Researcher: The target is the putative cation transport regulator ChaB: MPYKNNSELPETVKENLPEHGQDIYREAFNSAWEEYKEPSERKGNASREETAHKVAWSAVKKKYEKDSKGNWVEKE

The starting binder is a nanobody: EVQLLESGGGEVQPGGSLRLSCAASGFTSSYLYMSWYRQAPGKQREWVSTIDDSGSTYYAESVKGRFTISRDNAKNTLYLQMSSLRAEDTAVYYCAALIPDPDDDELYLYWGQGTLVTVKP

Predicted complex (target, then binder):
């Protein structure tokens, strides 16, 4: 399930994030996908799929936040 | 509120087919993926198949070519068409969906209660 291009990302991600945010998501997802390959490296009942998406979403939120209009904007 | 309700499980002969359904409510277009998982007695829950919100599908190697995941957006229902069933496919099958919450912008994984599939020897 690793993503080679931003075009392969979920529609929710592509519709809500600018391209730099999508880059962050994809890179963090792919890294987490490899890091959490083995079930013993995951917490609780979390799947590889759930873990990778949550890591990617968290990585985006370090640089981006949702404004009062619902748009994701860079924090700086 | 998000609800997932599986159905379609039952007993089937080896080589047979079943279609599982998961009726979804409480969300419409705001999800990242929906998946099927399964858990056989005494084993860890294992991933079976995923369909994302763009329609791309993914399968575990053990089910490729035998199982097909699909979604009917008009009925808001996830399907798993299973064919060429084997004894090792016996398990409780679970529907799951990963959904962003618009209020806190976190991802939450929702699960159904499961439907039992038994492949008789």
């Amino acid at each position: 399930m690793p993503y080679k291009n931003n075009s392969e990302l979920p529609e929710t991600v592509k519709e809500n994030l600018p391209e730099h945010g999508q880059d962050i998501y994809r890179e963090a997802f792919n890294s987490a996908w490899e890091e959490y390959k083995e079930p013993s490296e995951r917490k609780g009942n979390a799947s590889r799929e759930e873990t990778a998406h949550k890591v990617a979403w968290s990585a985006v939120k370090k640089k981006y936040e949702k404004d009062s209009k619902g748009n994701w904007v860079e924090k700086e | 509120e998000v609800q997932l309700l599986e159905s379609g499980g039952g007993e089937v002969q080896p080589g047979g087919s079943l279609r599982l359904s998961c009726a979804a409510s409480g969300f419409t277009s705001s999800y990242l993926y929906m998946s099927w998982y399964r858990q056989a007695p005494g084993k860890q829950r294992e991933w079976v198949s995923t369909i994302d919100d763009s329609g791309s599908t993914y399968y575990a190697e053990s089910v490729k070519g035998r199982f097909t995941i699909s979604r009917d957006n008009a009925k808001n229902t996830l399907y798993l068409q299973m064919s060429s069933l084997r004894a090792e496919d016996t398990a409780v099958y679970y529907c799951a969906a990963l959904i962003p919450d618009p209020d806190d912008d976190e991802l939450y994984l929702y699960w159904g209660q499961g439907t039992l599939v038994t492949v008789k020897p």

Where does it sit on the target?

Modeller: It covers a largely helical surface that includes ChaB's E11, T12, E49, H53, W57 and K61, and reaches K66 and W72 in the strands. The structures and binding effects described here are all computed, not measured. Numbering runs sequentially along each chain, with no antibody scheme, and each variant is compared with its parent, the best design so far.

Researcher: What does L107→D do in the binder's CDR3?

Modeller: That variant is predicted to bind far more weakly. Leucine rests against target H53, K54 and W57, whereas aspartate leaves no reliable binding pose. A short, charged side chain probably cannot replace leucine's fit against two rings and a lysine's hydrocarbon stem.

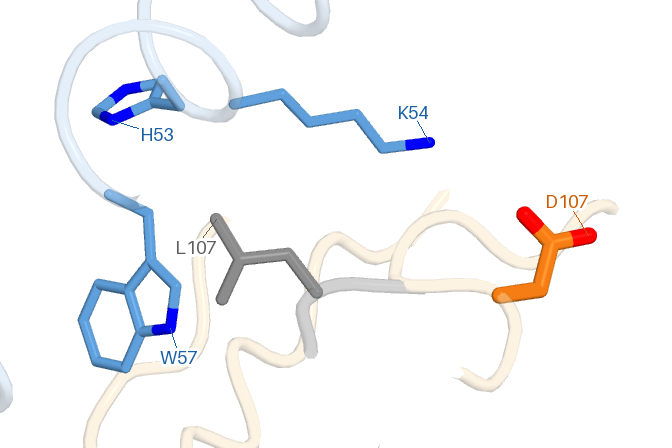
L107→D laid onto the parent's pose, with the old side chain gray, the new one orange, and target H53, K54 and W57 blue. Dashes in these pictures mark polar contacts in a single prediction; only those that persist from model to model count as bonds in the text.

Researcher: And Y33→H, in CDR1?

Modeller: The modelled interface deteriorates sharply. Tyrosine lies against target E49 and H53, and with histidine the binder cannot be placed with confidence. The smaller, more polar ring may cover this patch too poorly.

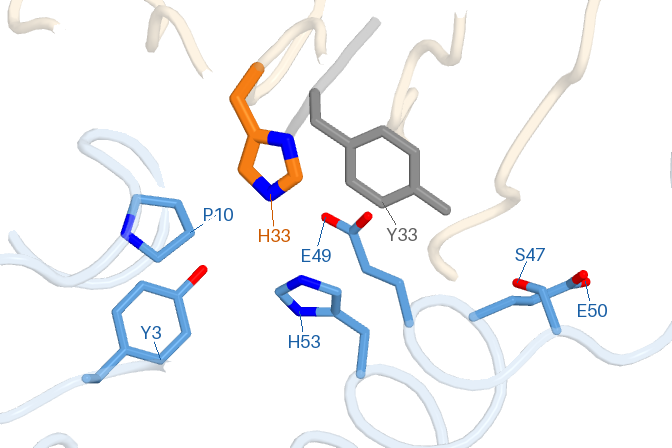
Y33→H with target Y3, P10, S47, E49, E50 and H53.

Researcher: What about its neighbour, L32→F?

Modeller: Predicted binding is about the same, so leucine stays. Phenylalanine keeps the contacts with target T12 and H53 and adds P10, V13, Y25 and W57. However, binder Y31 and T50 lose their hydrogen bonds to the target, and binder D52 comes close to the like charge of target E49. The gains and losses plausibly cancel.

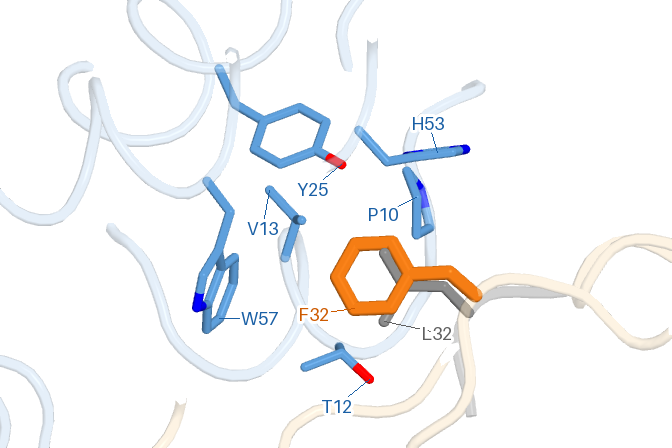
L32→F with target P10, T12, V13, Y25, H53 and W57.

Researcher: How does D104→E in CDR3 fare?

Modeller: It is predicted to diminish binding greatly. Aspartate only grazes target K61, yet one extra methylene leaves no dependable pose. The contacts do not explain this result.

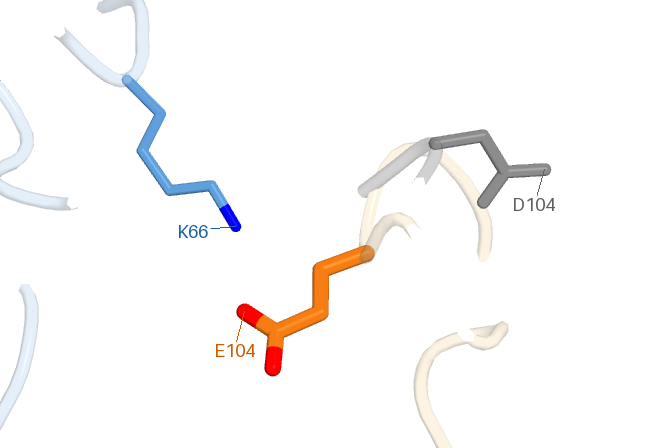
D104→E laid onto the parent's pose, with target K66.

Researcher: What happens with L98→E, also in CDR3?

Modeller: The modelled interaction gets much weaker. Leucine sits against target H53, while the glutamate variant has no convincing placement. The likely cost is the loss of a nonpolar surface against that ring.

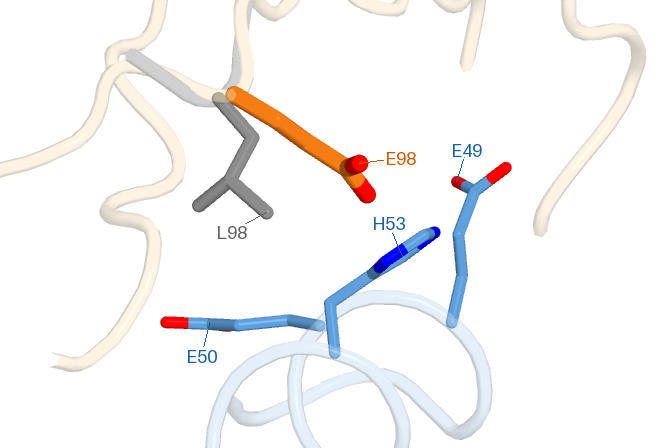
L98→E laid onto the parent's pose, with target E49, E50 and H53.

Researcher: And D105→I, further along that loop?

Modeller: This variant is predicted to bind much more weakly. Aspartate forms a salt bridge with target K66 and nestles against K66 and W72, while its backbone hydrogen-bonds to target W57 and K61. Isoleucine yields no trustworthy pose. It cannot pair with lysine, and its branching may also disturb the backbone geometry.

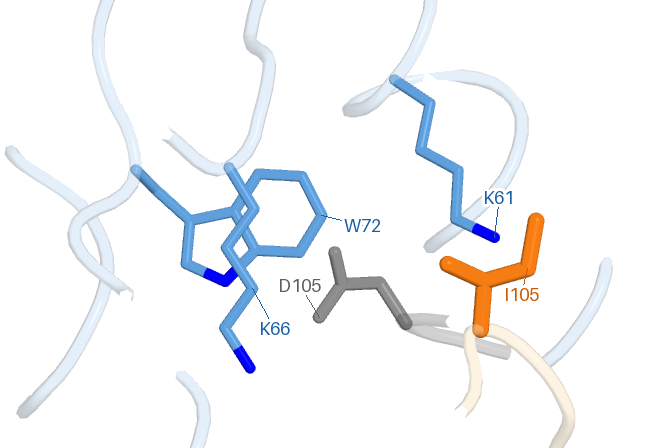
D105→I with target K61, K66 and W72.

Researcher: What does Y58→L do in CDR2?

Modeller: The modelled interface is essentially unchanged, and tyrosine is retained. Either side chain touches target M1, which suggests that this contact needs neither an aromatic ring nor a hydroxyl.

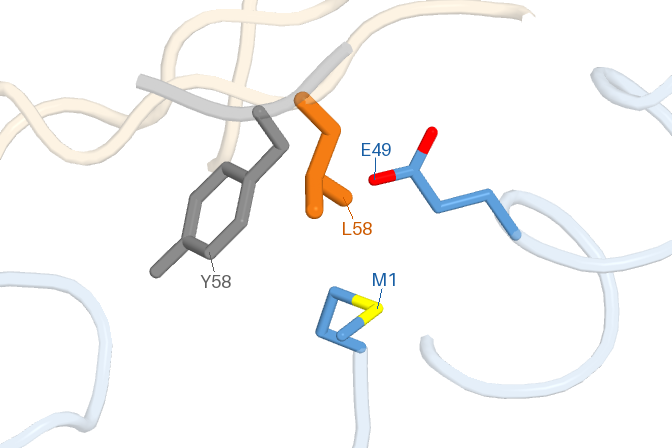
Y58→L with target M1 and E49.

Researcher: What about D52→Y, in the same loop?

Modeller: It is predicted to bind more tightly, and becomes the parent. Aspartate only brushes target E8. Tyrosine lies against target P10, E49 and H53 and hydrogen-bonds to the latter two. Elsewhere, binder D104 gains a backbone hydrogen bond to target K61, while binder T50 loses its contacts with target E49, and binder Y58 with target M1. The benefit probably comes from filling space with a ring that also offers a hydroxyl, and perhaps from removing a negative charge beside an acidic patch.

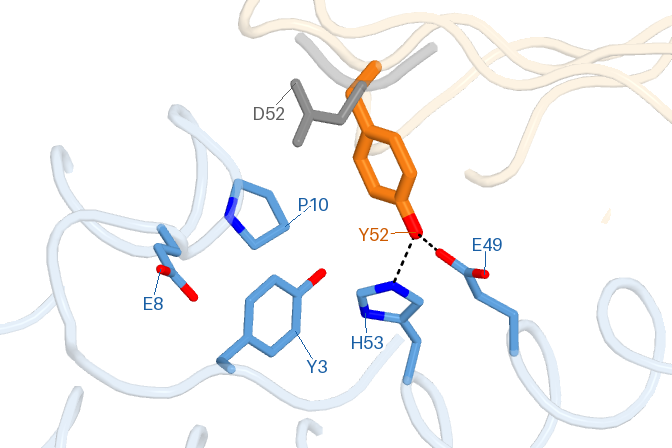
D52→Y with target Y3, E8, P10, E49 and H53.

Researcher: With Y52 in the binder, how does L98→S fare?

Modeller: The modelled interface deteriorates badly. Leucine's contact with target H53 gives way to a complex with no well-defined pose. Since neutral serine fails as glutamate does, the common problem seems to be lost hydrophobic bulk rather than charge alone.

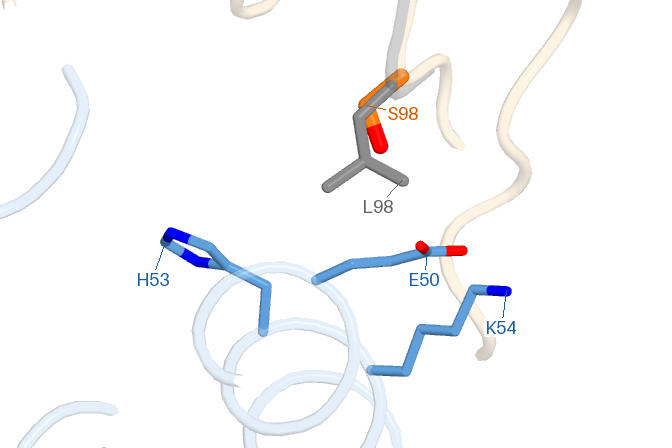
L98→S laid onto the parent's pose, with target E50, H53 and K54.

Researcher: And L107→P?

Modeller: That mutation is predicted to diminish binding severely. Proline keeps leucine's contact with target W57 but loses H53 and K54. Binder Y31, Y33 and Y52 also each lose a contact, and gains elsewhere, including a backbone hydrogen bond from binder D103 to target K66, apparently do not compensate. Proline's short, rigid ring may change how the whole binder sits.

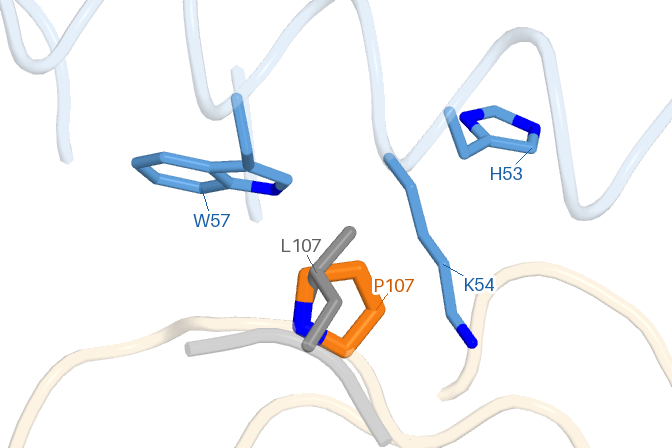
L107→P with target H53, K54 and W57.

Researcher: What happens next door, with E106→W?

Modeller: The modelled interaction becomes far weaker. Glutamate makes a salt bridge with target K61, and with tryptophan no credible pose emerges. Losing the charge pair is a likely cause, though the added bulk could also matter.

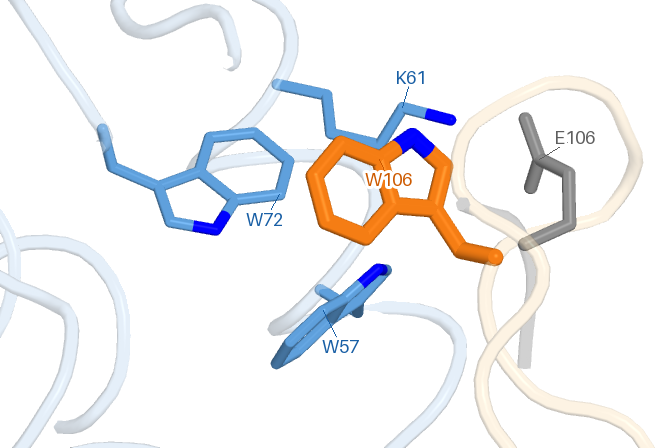
E106→W laid onto the parent's pose, with target W57, K61 and W72.

Researcher: What does L107→I do?

Modeller: The variant is predicted to bind far more weakly. No reliable arrangement replaces leucine's packing against target H53, K54 and W57. Isoleucine matches leucine in size and is similarly nonpolar, but branches nearer the backbone, so this position appears to depend on shape as well as hydrophobicity.

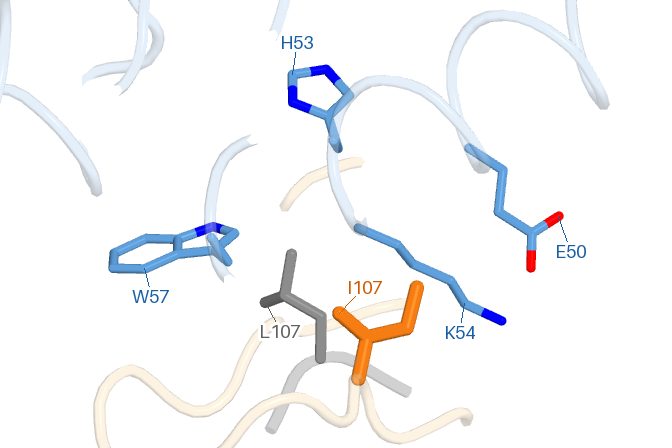
L107→I with target E50, H53, K54 and W57.

Researcher: How about S30→T, in CDR1?

Modeller: Predicted binding hardly moves, and serine stays. Both residues only skim target T12, so the added methyl group seems to have little to engage.

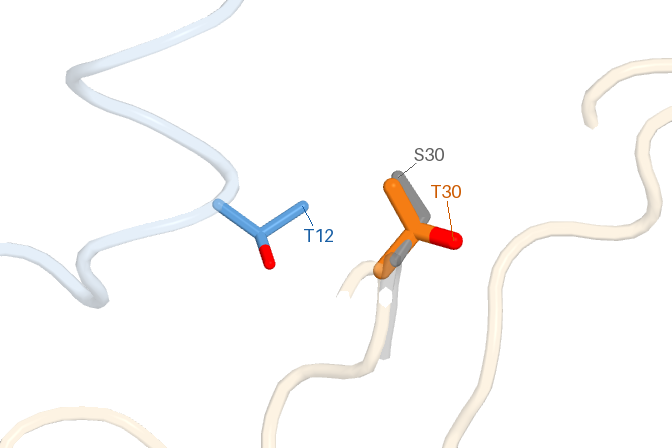
S30→T with target T12.

Researcher: And L107→H?

Modeller: The modelled interface deteriorates greatly. Where leucine fits against target H53, K54 and W57, histidine leaves the pose uncertain. A flat, polar ring presumably misses the same nonpolar fit as the other replacements.

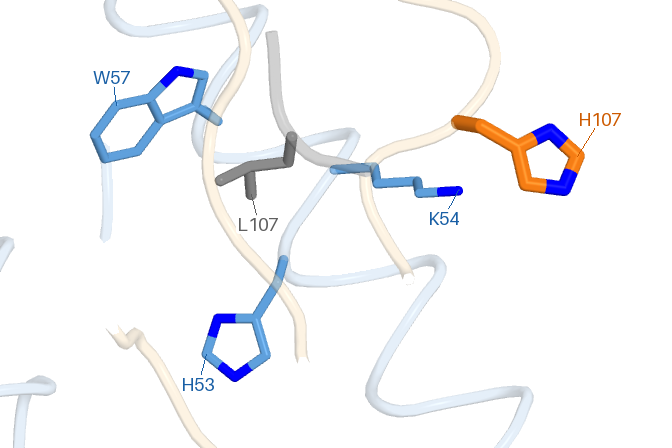
L107→H laid onto the parent's pose, with target H53, K54 and W57.

Researcher: What does Y33→H do now that the parent carries Y52?

Modeller: It is again predicted to diminish binding sharply. Tyrosine's packing against target E49 and H53 gives way to an unresolved placement. Binder Y52 touches those same residues, but apparently cannot stand in for Y33.

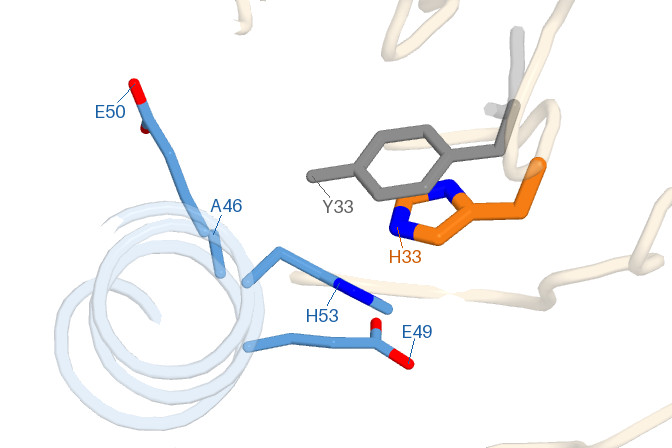
Y33→H with target A46, E49, E50 and H53.

Researcher: How does P100→L in CDR3 fare?

Modeller: The modelled interaction gets stronger, and this variant becomes the parent. Proline touches target W57, whereas leucine spans both W57 and T12. Binder Y58 regains its contact with target M1, and binder D104 loses its backbone hydrogen bond to target K61. Leucine's longer nonpolar reach plausibly accounts for the gain, although releasing proline's backbone constraint may contribute.

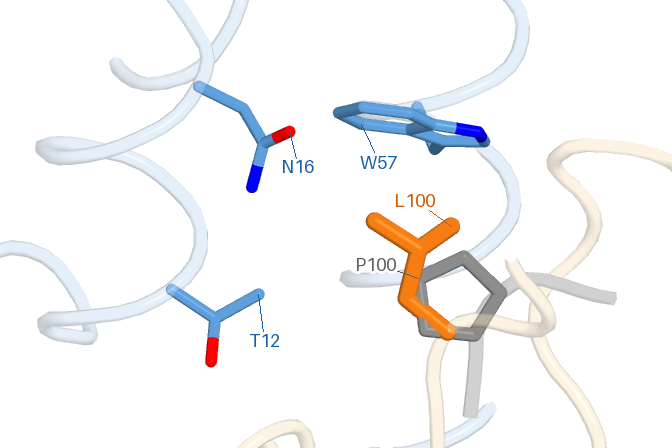
P100→L with target T12, N16 and W57.

Researcher: What about S54→T, in CDR2?

Modeller: The modelled interaction holds roughly steady, so the mutation is not kept. Serine makes marginal contact with target E11, while threonine leans on target P10. That small extra contact appears to add little.

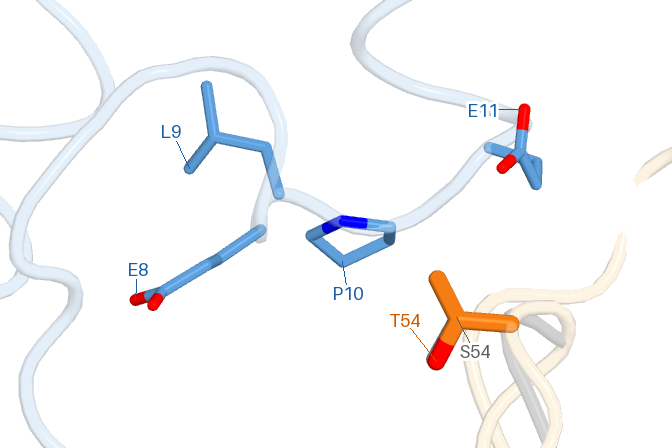
S54→T with target E8, L9, P10 and E11.

Researcher: And D53→S, beside it?

Modeller: It is predicted to bind more weakly. Serine preserves the hydrogen bonds to the backbone of target E11 and T12, but loses aspartate's additional hydrogen bond to T12 and its packing against P10 and E11. New contacts from binder S29 and L32 do not seem to make up for that. Aspartate may suit this spot because a carboxylate can accept several hydrogen bonds at the start of a helix, where backbone NH groups are exposed.

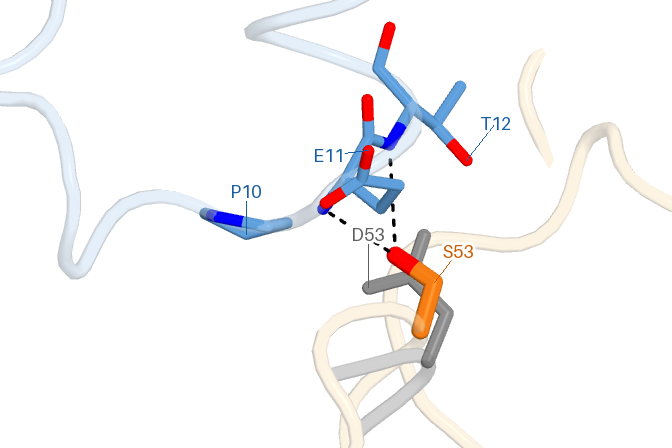
D53→S with target P10, E11 and T12.

Researcher: Which design comes out best overall?

Modeller: The one carrying D52→Y and P100→L, which is predicted to bind far more tightly than the starting nanobody and has a confidently modelled interface. Its sequence is: EVQLLESGGGEVQPGGSLRLSCAASGFTSSYLYMSWYRQAPGKQREWVSTIYDSGSTYYAESVKGRFTISRDNAKNTLYLQMSSLRAEDTAVYYCAALILDPDDDELYLYWGQGTLVTVKP

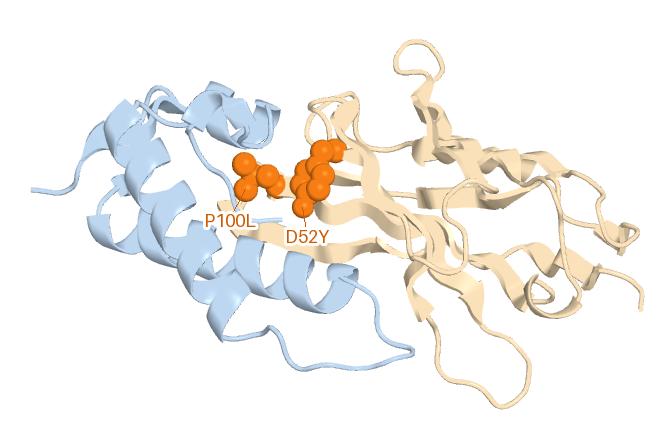
The whole final complex, with the target pale blue, the binder pale orange, and the side chains from D52→Y and P100→L as orange spheres.

Researcher: So what does this target want from a binder?

Modeller: The predictions favor well-fitted nonpolar and aromatic side chains around target H53 and W57. On the binder, that means leucines at 98, 100 and 107, tyrosine at 33, and a tyrosine at 52 that both packs and hydrogen-bonds. Around this core, they favor acidic residues with specific partners: binder D53 against target E11 and T12, binder D105 with target K66, and binder E106 with target K61.

Binder positions 30, 32, 54 and 58 tolerate the one substitution tried at each, without a predicted gain. The predictions argue against polar replacements at 98 or 107, histidine at 33, and removing the paired acids. They also disfavor proline at 107 and even the conservative L107→I and D104→E, so chemical similarity alone is a poor guide in this CDR3.